# Side-chain changes in an antibody designed against a CENP-V/GFA domain-containing protein

Target, a CENP-V/GFA domain-containing protein from Basidiomycota: MPHTGSCLCGSVQIKIASSHKSQIACHCNDCQITSGSAHSTNILAKQSDVEFKGDSVKNYDSKAASGNTVTRVFCGNCGSALAHKSKAFGDSMAVQTGTLPDFRKIPFEAELFTKDRWTGLQAINDAAQKETM

Starting antibody Fv, with heavy (H:) and light (L:) chains each numbered sequentially: VH: QVQLVQSGAEVKKPGSSVKVSCKASGYTFTDFLISWVRQAPGQGLEYLGIINPYFGLTNYNEKFKGRVTITADKSTSTAYMELSSLRSEDTAVYYCARDPPPYQPGYDPYDVWGQGTMVTVSS VL: DVVMTQSPLSLPVTLGQPASISCRSSQSLLFGGVDNSLYWFQQRPGQSPRRLIYKVSNRDSGVPDRFSGSGSGTDFTLKISRVEAEDVGVYYCMQNFQEPDTFGQGTKLEIK

In silico complex, binder last:
Amino acid sequence: MPHTGSCLCGSVQIKIASSHKSQIACHCNDCQITSGSAHSTNILAKQSDVEFKGDSVKNYDSKAASGNTVTRVFCGNCGSALAHKSKAFGDSMAVQTGTLPDFRKIPFEAELFTKDRWTGLQAINDAAQKETM
Amino acid sequence: QVQLVQSGAEVKKPGSSVKVSCKASGYTFTDFLISWVRQAPGQGLEYLGIINPYFGLTNYNEKFKGRVTITADKSTSTAYMELSSLRSEDTAVYYCARDPPPYQPGYDPYDVWGQGTMVTVSS
Amino acid sequence: DVVMTQSPLSLPVTLGQPASISCRSSQSLLFGGVDNSLYWFQQRPGQSPRRLIYKVSNRDSGVPDRFSGSGSGTDFTLKISRVEAEDVGVYYCMQNFQEPDTFGQGTKLEIK
């Protein structure tokens, strides 16, 4: 079944045409900063399966340490993080599951950049542990 | 030492396919991306695409989308590039090269290259 | 696609003399006022490319200090202060600022 959600203010509506049974945590520094938290939580969905509707959708490009561009998608009205794209995800993108209510009960399949995990957090049971990617 | 070792030269007829292998050693295969680049005789370098071996996710140069398929086998630490519907213009040396993941300090793209695989397409 | 244009395409140089290779991008590679996703590669005859310079001006390990890179935005330069016989080959600039990665046409450096 498709998944739906929105940003905090509702001006961006989100639709994921694909079905996902798990999600991924990323502990990298950029995910910490952009989420304002210890990590991001994501699904990897084909970009063609992801729709963001609304006039407030904004992109912000940054450079990874490798020089590769990472594109962050967010709501320009309320600041909600929606997704990010990079070479590491090919034709897919990482969609922030905090905007997708279905994922409140969905288990994690992996944690990425566990080298950057905050010392106050423990590893998620049964999730694969990747020091980087 | 980090190393990428490619399969041997191939001679192909127009309309056929070629599959080139790239075996990685000296590092954790799934921690890095693998890019594919080609070089036609007497010409420059042209990016074909990239794979994330951990997730199996790929991105292709649009010029080659529909003809190129990049895959990886985690168990053998080997990436593959397959080019179909070959034409004489596809005659080139094909390289694999290592690309770092985002947010990995100390690594920049194309830091290690394979030795190249000559693919000749002749009628 | 970002087009990378090198000049000259052929560069005959006397041993011990300086060499300079220009690379121009079709759009600025400057991000945040400071970052440029610009790289230089050397391909010696019969060999694979080898990265020389990362992020405009940083020499890779094992690259002699006679090689230097400079530039910003759209205009970049690779310099060799004193050309040696081992420097013969083709030099490429490359950007990874915007997909797809693109390379310059190459500059063939020869000893005359």

All structures and binding effects here are computed rather than measured, and may be mistaken.

## Polar contacts and aromatic packing

If the binder undergoes H:T58V and H:D99S, its complex with the target is predicted to form far less readily. H:T58 makes a backbone hydrogen bond with target D91, which valine could in principle keep, whereas serine cannot replace the salt bridge from H:D99 to target K87. The lost charge is the likelier cause, but the mutations come together and the candidate has no reliable modelled position.

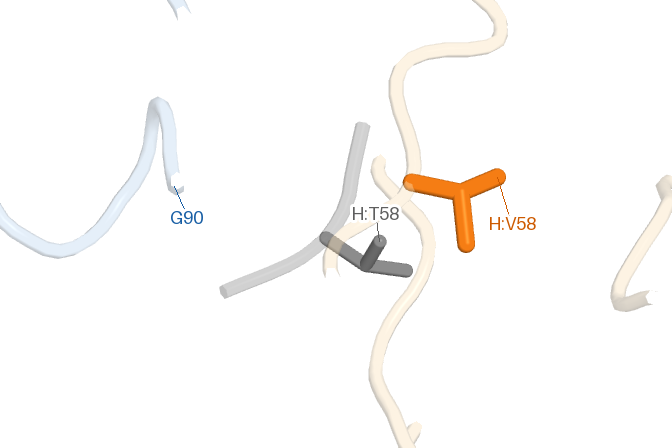
H:T58V beside target G90, with the old side chain in gray, the new one in orange and the target in blue. Each close-up shows one of several predicted models, with close polar atoms joined by dashes; a bond that most other predictions lack is treated as absent in the text.

Consider H:D31L with L:F31W, a pair predicted to worsen binding greatly. Leucine gives up the salt bridge from H:D31 to target K130, and tryptophan enlarges a ring that lies against target D61, S62 and K63. Either could be responsible, and the new contacts are uncertain.

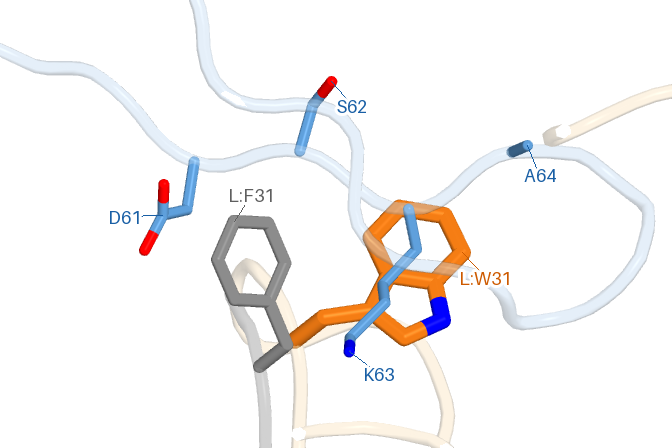
L:F31W laid onto the earlier design's pose, with target D61, S62, K63 and A64.

The candidate carrying H:L57A and H:Y103G shows sharply reduced predicted binding. H:L57 rests on target F89 and S92, while H:Y103 touches target C28, D30, A64, V70 and F113 and hydrogen-bonds to target R72. Trimming both side chains plausibly leaves gaps at two sites, though their separate costs are unknown.

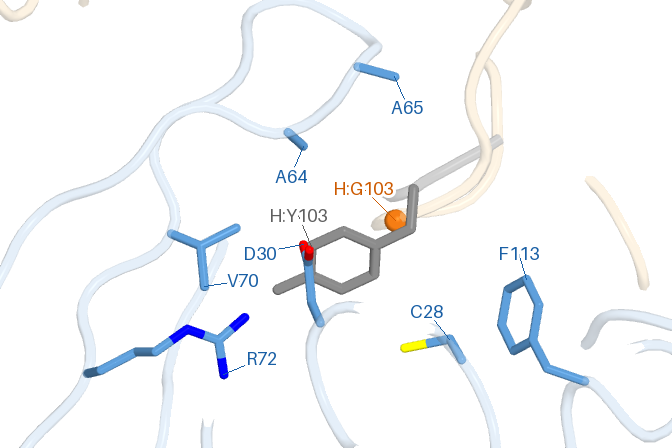
H:Y103G among target C28, D30, V70, R72 and F113.

## Around target G67, K87 and L44

In the L:S37L candidate, recognition of the target is predicted to be far poorer than in the starting antibody, still the best design so far. The serine hydrogen-bonds to the backbone of target G67. Leucine has no hydroxyl and needs more room, so it probably suits this close approach to the backbone badly.

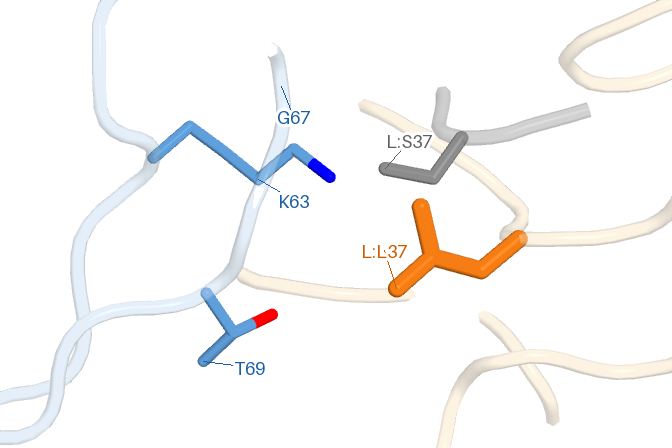
L:S37L near target K63, G67 and T69.

If the binder undergoes H:I50W, the complex is expected to form much less readily. H:I50 lies against target K87, the lysine that pairs with both H:D99 and L:D101. A bulky indole may crowd this arrangement, although no dependable structure confirms a clash.

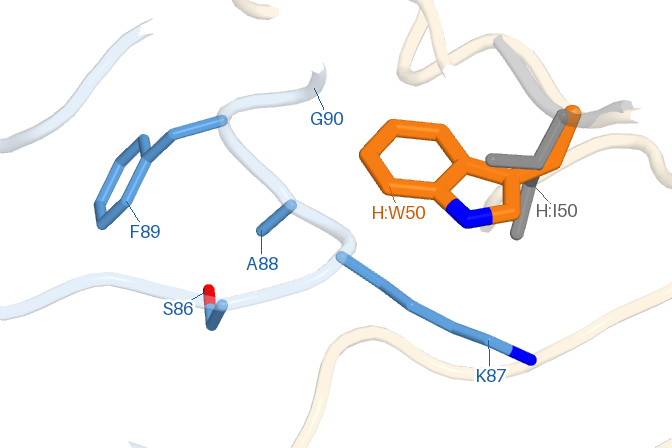
H:I50W laid onto the earlier design's pose, beside target S86 through G90.

Consider H:F55L, which is predicted to worsen binding, though less severely than the preceding mutations. The phenylalanine covers a hydrophobic patch formed by target I24, L44 and L112. Leucine is also nonpolar, so the loss suggests that the patch favors the reach and broad face of a ring.

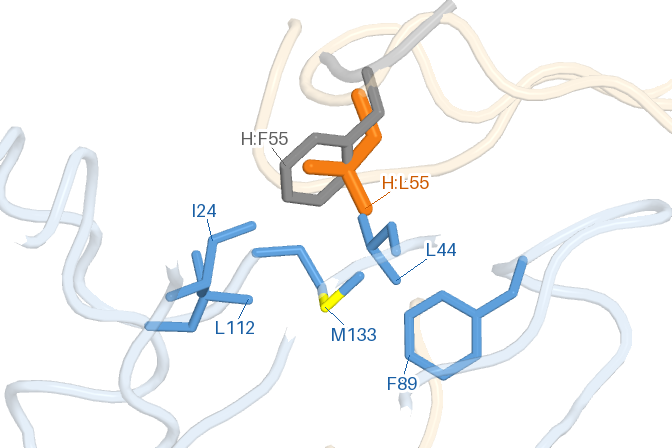
H:F55L with target I24, L44, F89 and L112.

The candidate combining L:S37M and L:D101Q shows greatly reduced binding in the prediction. Methionine, like leucine before it, replaces the small hydrogen-bonding partner of target G67 with a larger nonpolar group. Glutamine removes the charge that L:D101 offers target K87. Both are plausible costs, and this pair cannot separate them.

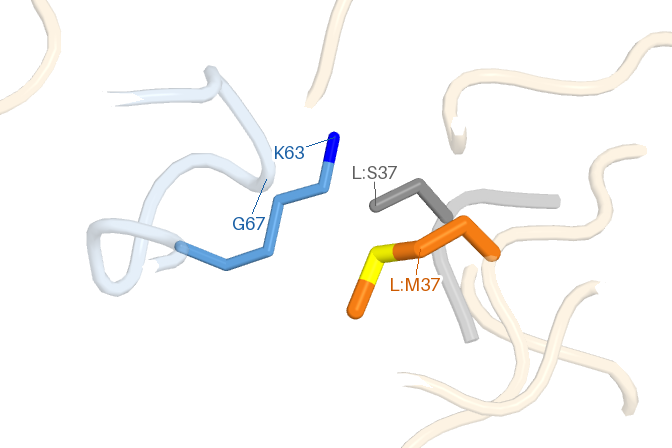
L:S37M near target K63 and G67.

In the L:N96S candidate, predicted recognition is much poorer. The asparagine only grazes target K63 and the stretch from S66 to T69, and the serine's contacts cannot be assigned with confidence. Such light contact does not explain so large a loss.

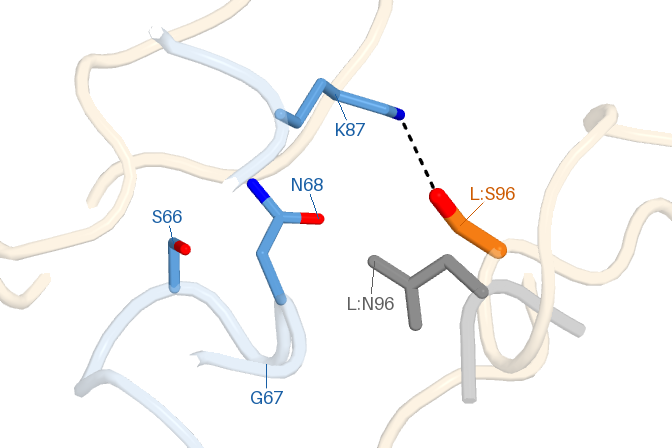
L:N96S with target S66, G67, N68 and K87.

If the binder undergoes H:D99K, the complex is predicted to form far less readily. The mutation breaks the salt bridge to target K87 and puts a positive charge in place of that lysine's partner. Repulsion may add to the loss, but the missing carboxylate would account for both this candidate and the one containing H:D99S.

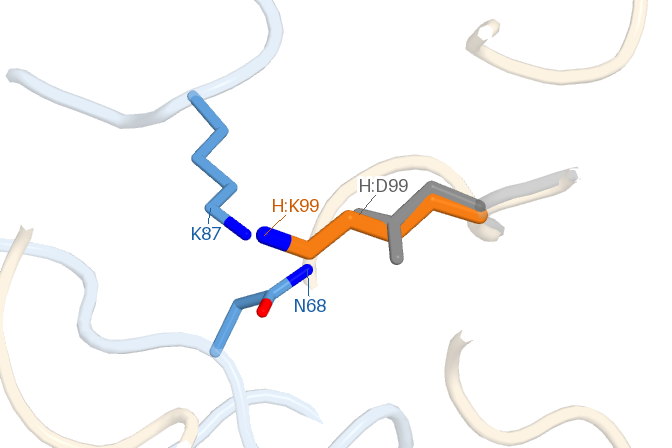
H:D99K laid onto the earlier design's pose, with target N68 and K87.

## The second heavy-chain loop

Consider H:Y54W with H:P102A, which together are expected to weaken binding greatly. H:Y54 sits against target K130, and H:P102, in the third heavy-chain loop, against target A88. The larger ring may fit poorly, or losing proline may loosen its loop. No trustworthy model of the complex distinguishes these possibilities.

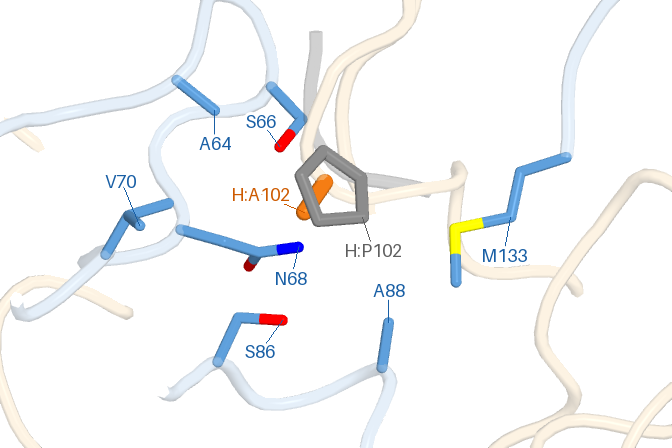
H:P102A with target S66, N68, S86, A88 and M133.

The H:Y54R candidate shows much lower predicted binding. A tyrosine ring can lie along the hydrocarbon part of target K130 and interact favorably with its charge, whereas arginine brings a like charge. Taken with the tryptophan candidate, this suggests a preference for an uncharged ring of tyrosine's size.

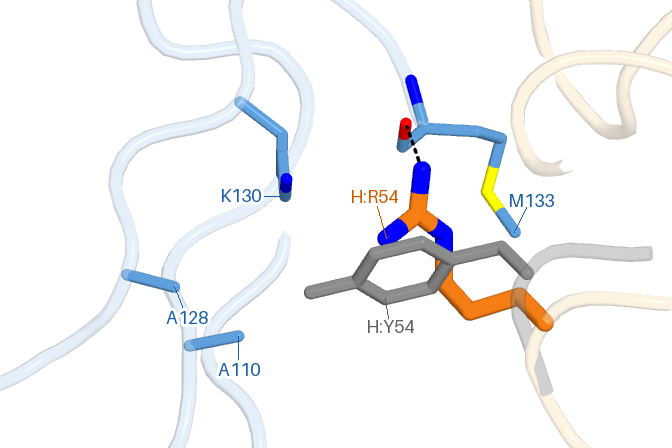
H:Y54R near target A110, A128, K130 and M133.

In the H:L57M candidate, recognition is predicted to be far poorer, so the starting antibody remains the best design so far. Methionine keeps the nonpolar character that H:L57 presents to target F89 and S92, but is unbranched and more flexible. A need for leucine's shape would also fit the H:L57A candidate, though the contacts do not explain the size of the loss.

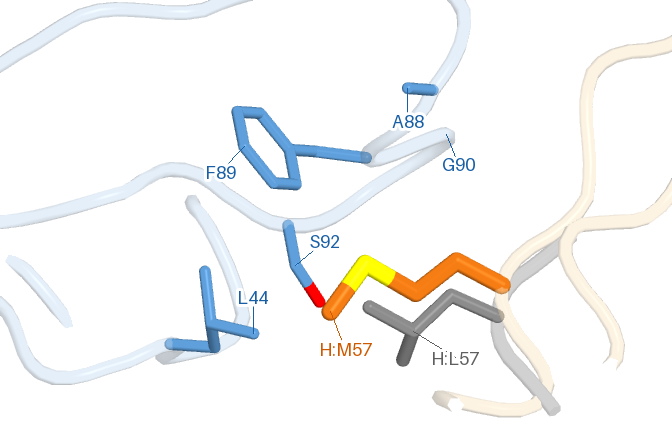
H:L57M with target L44, F89, G90 and S92.

## The third loops and their neighbors

If the binder undergoes L:N96V, the complex is predicted to form far more readily. Where asparagine only brushes the surface, valine settles against target G67 and makes a backbone hydrogen bond to target N68. Elsewhere, H:Y103 loses contact with target A64. Since serine fares badly at L:96, the gain probably reflects valine's branched, nonpolar shape, which may both fill space and steady the backbone. This candidate becomes the best design so far.

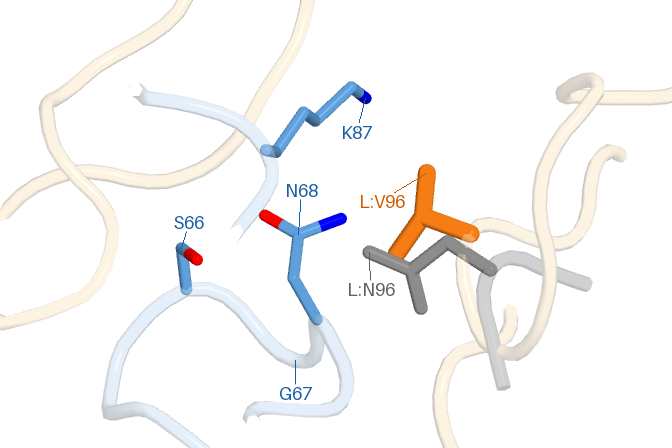
L:N96V with target S66, G67, N68 and K87.

Consider H:Y103N, which is predicted to improve binding when added to L:N96V. Asparagine still touches target C28 and F113, but gives up the tyrosine's packing with target D30 and V70 and its hydrogen bond to target R72. Meanwhile, H:L57 gains contact with target L44. The local losses do not explain an improvement, though a smaller residue may let the antibody seat differently. The earlier H:Y103G, paired with H:L57A, is therefore no proof that a ring is needed. H:Y103N is carried forward.

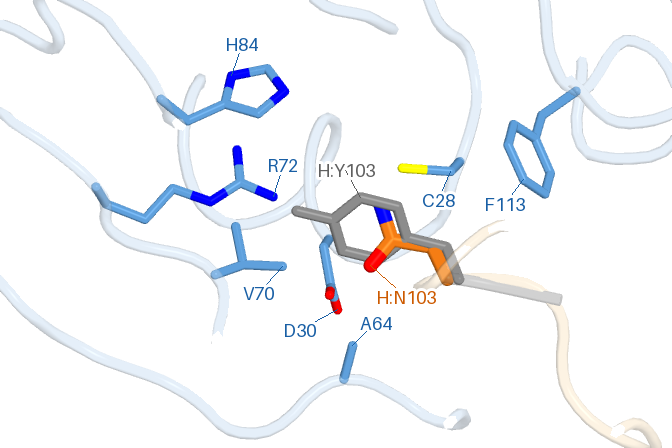
H:Y103N among target C28, D30, V70, R72 and F113.

The candidate adding H:D108Y and L:F31H shows improved predicted binding over the best design so far. H:D108 only skims target A65 and S66, whereas tyrosine presses against that serine. Histidine at L:31 keeps the contact with target K63 but loses target D61 and S62. Elsewhere, H:P102 gains packing with target N68 and K87, H:I50 loses its packing with that lysine, and H:L33 and H:N52 lose theirs with target M133. The tyrosine's broader surface may help, but neither mutation is tested alone, and both are kept.

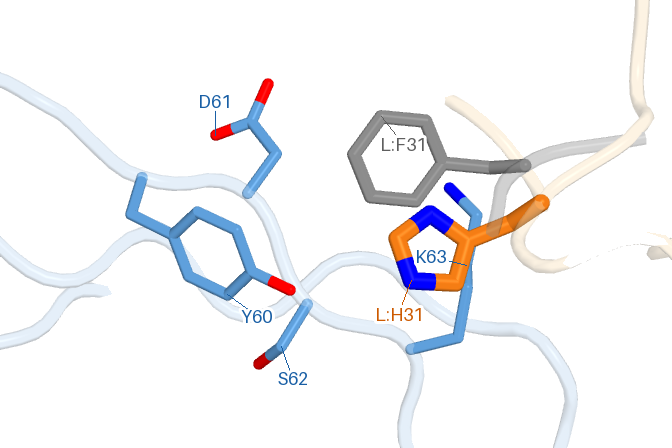
L:F31H beside target Y60, D61, S62 and K63.

## The interface as a whole

The best design overall carries H:Y103N, H:D108Y, L:F31H and L:N96V. It is predicted to bind far better than the starting antibody, and its interface is modelled with confidence.

Its sequence is: VH: QVQLVQSGAEVKKPGSSVKVSCKASGYTFTDFLISWVRQAPGQGLEYLGIINPYFGLTNYNEKFKGRVTITADKSTSTAYMELSSLRSEDTAVYYCARDPPPNQPGYYPYDVWGQGTMVTVSS VL: DVVMTQSPLSLPVTLGQPASISCRSSQSLLHGGVDNSLYWFQQRPGQSPRRLIYKVSNRDSGVPDRFSGSGSGTDFTLKISRVEAEDVGVYYCMQVFQEPDTFGQGTKLEIK

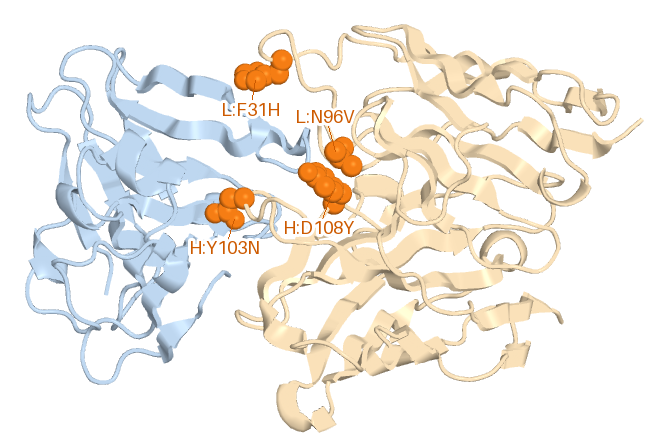
The final complex, with the target in pale blue, the binder in pale orange and the side chains that differ from the start as orange spheres.

The predictions favor acidic partners for two target lysines: H:D99 for K87 and, on less direct evidence, H:D31 for K130, which also meets the ring of H:Y54. On the nonpolar surface they favor an aromatic H:F55 over target I24, L44 and L112, and a branched H:L57 against target L44 and F89.

Along target A65 to T69, they favor close packing and hydrogen bonds involving the backbone. A small polar L:S37 and a compact nonpolar L:V96 have the clearest support, while L:Y39, L:K55 and L:F97 supply modelled hydrogen bonds untested by mutation. Asparagine is preferred to tyrosine at H:103, and H:Y108 and L:H31 are favored as a pair.

The predictions argue against positive charges facing target K87 or K130, added bulk at L:37 or H:50, and serine at L:96. They also disfavor leucine at H:55 and methionine at H:57, where the shape of a side chain appears to matter as well as its hydrophobicity.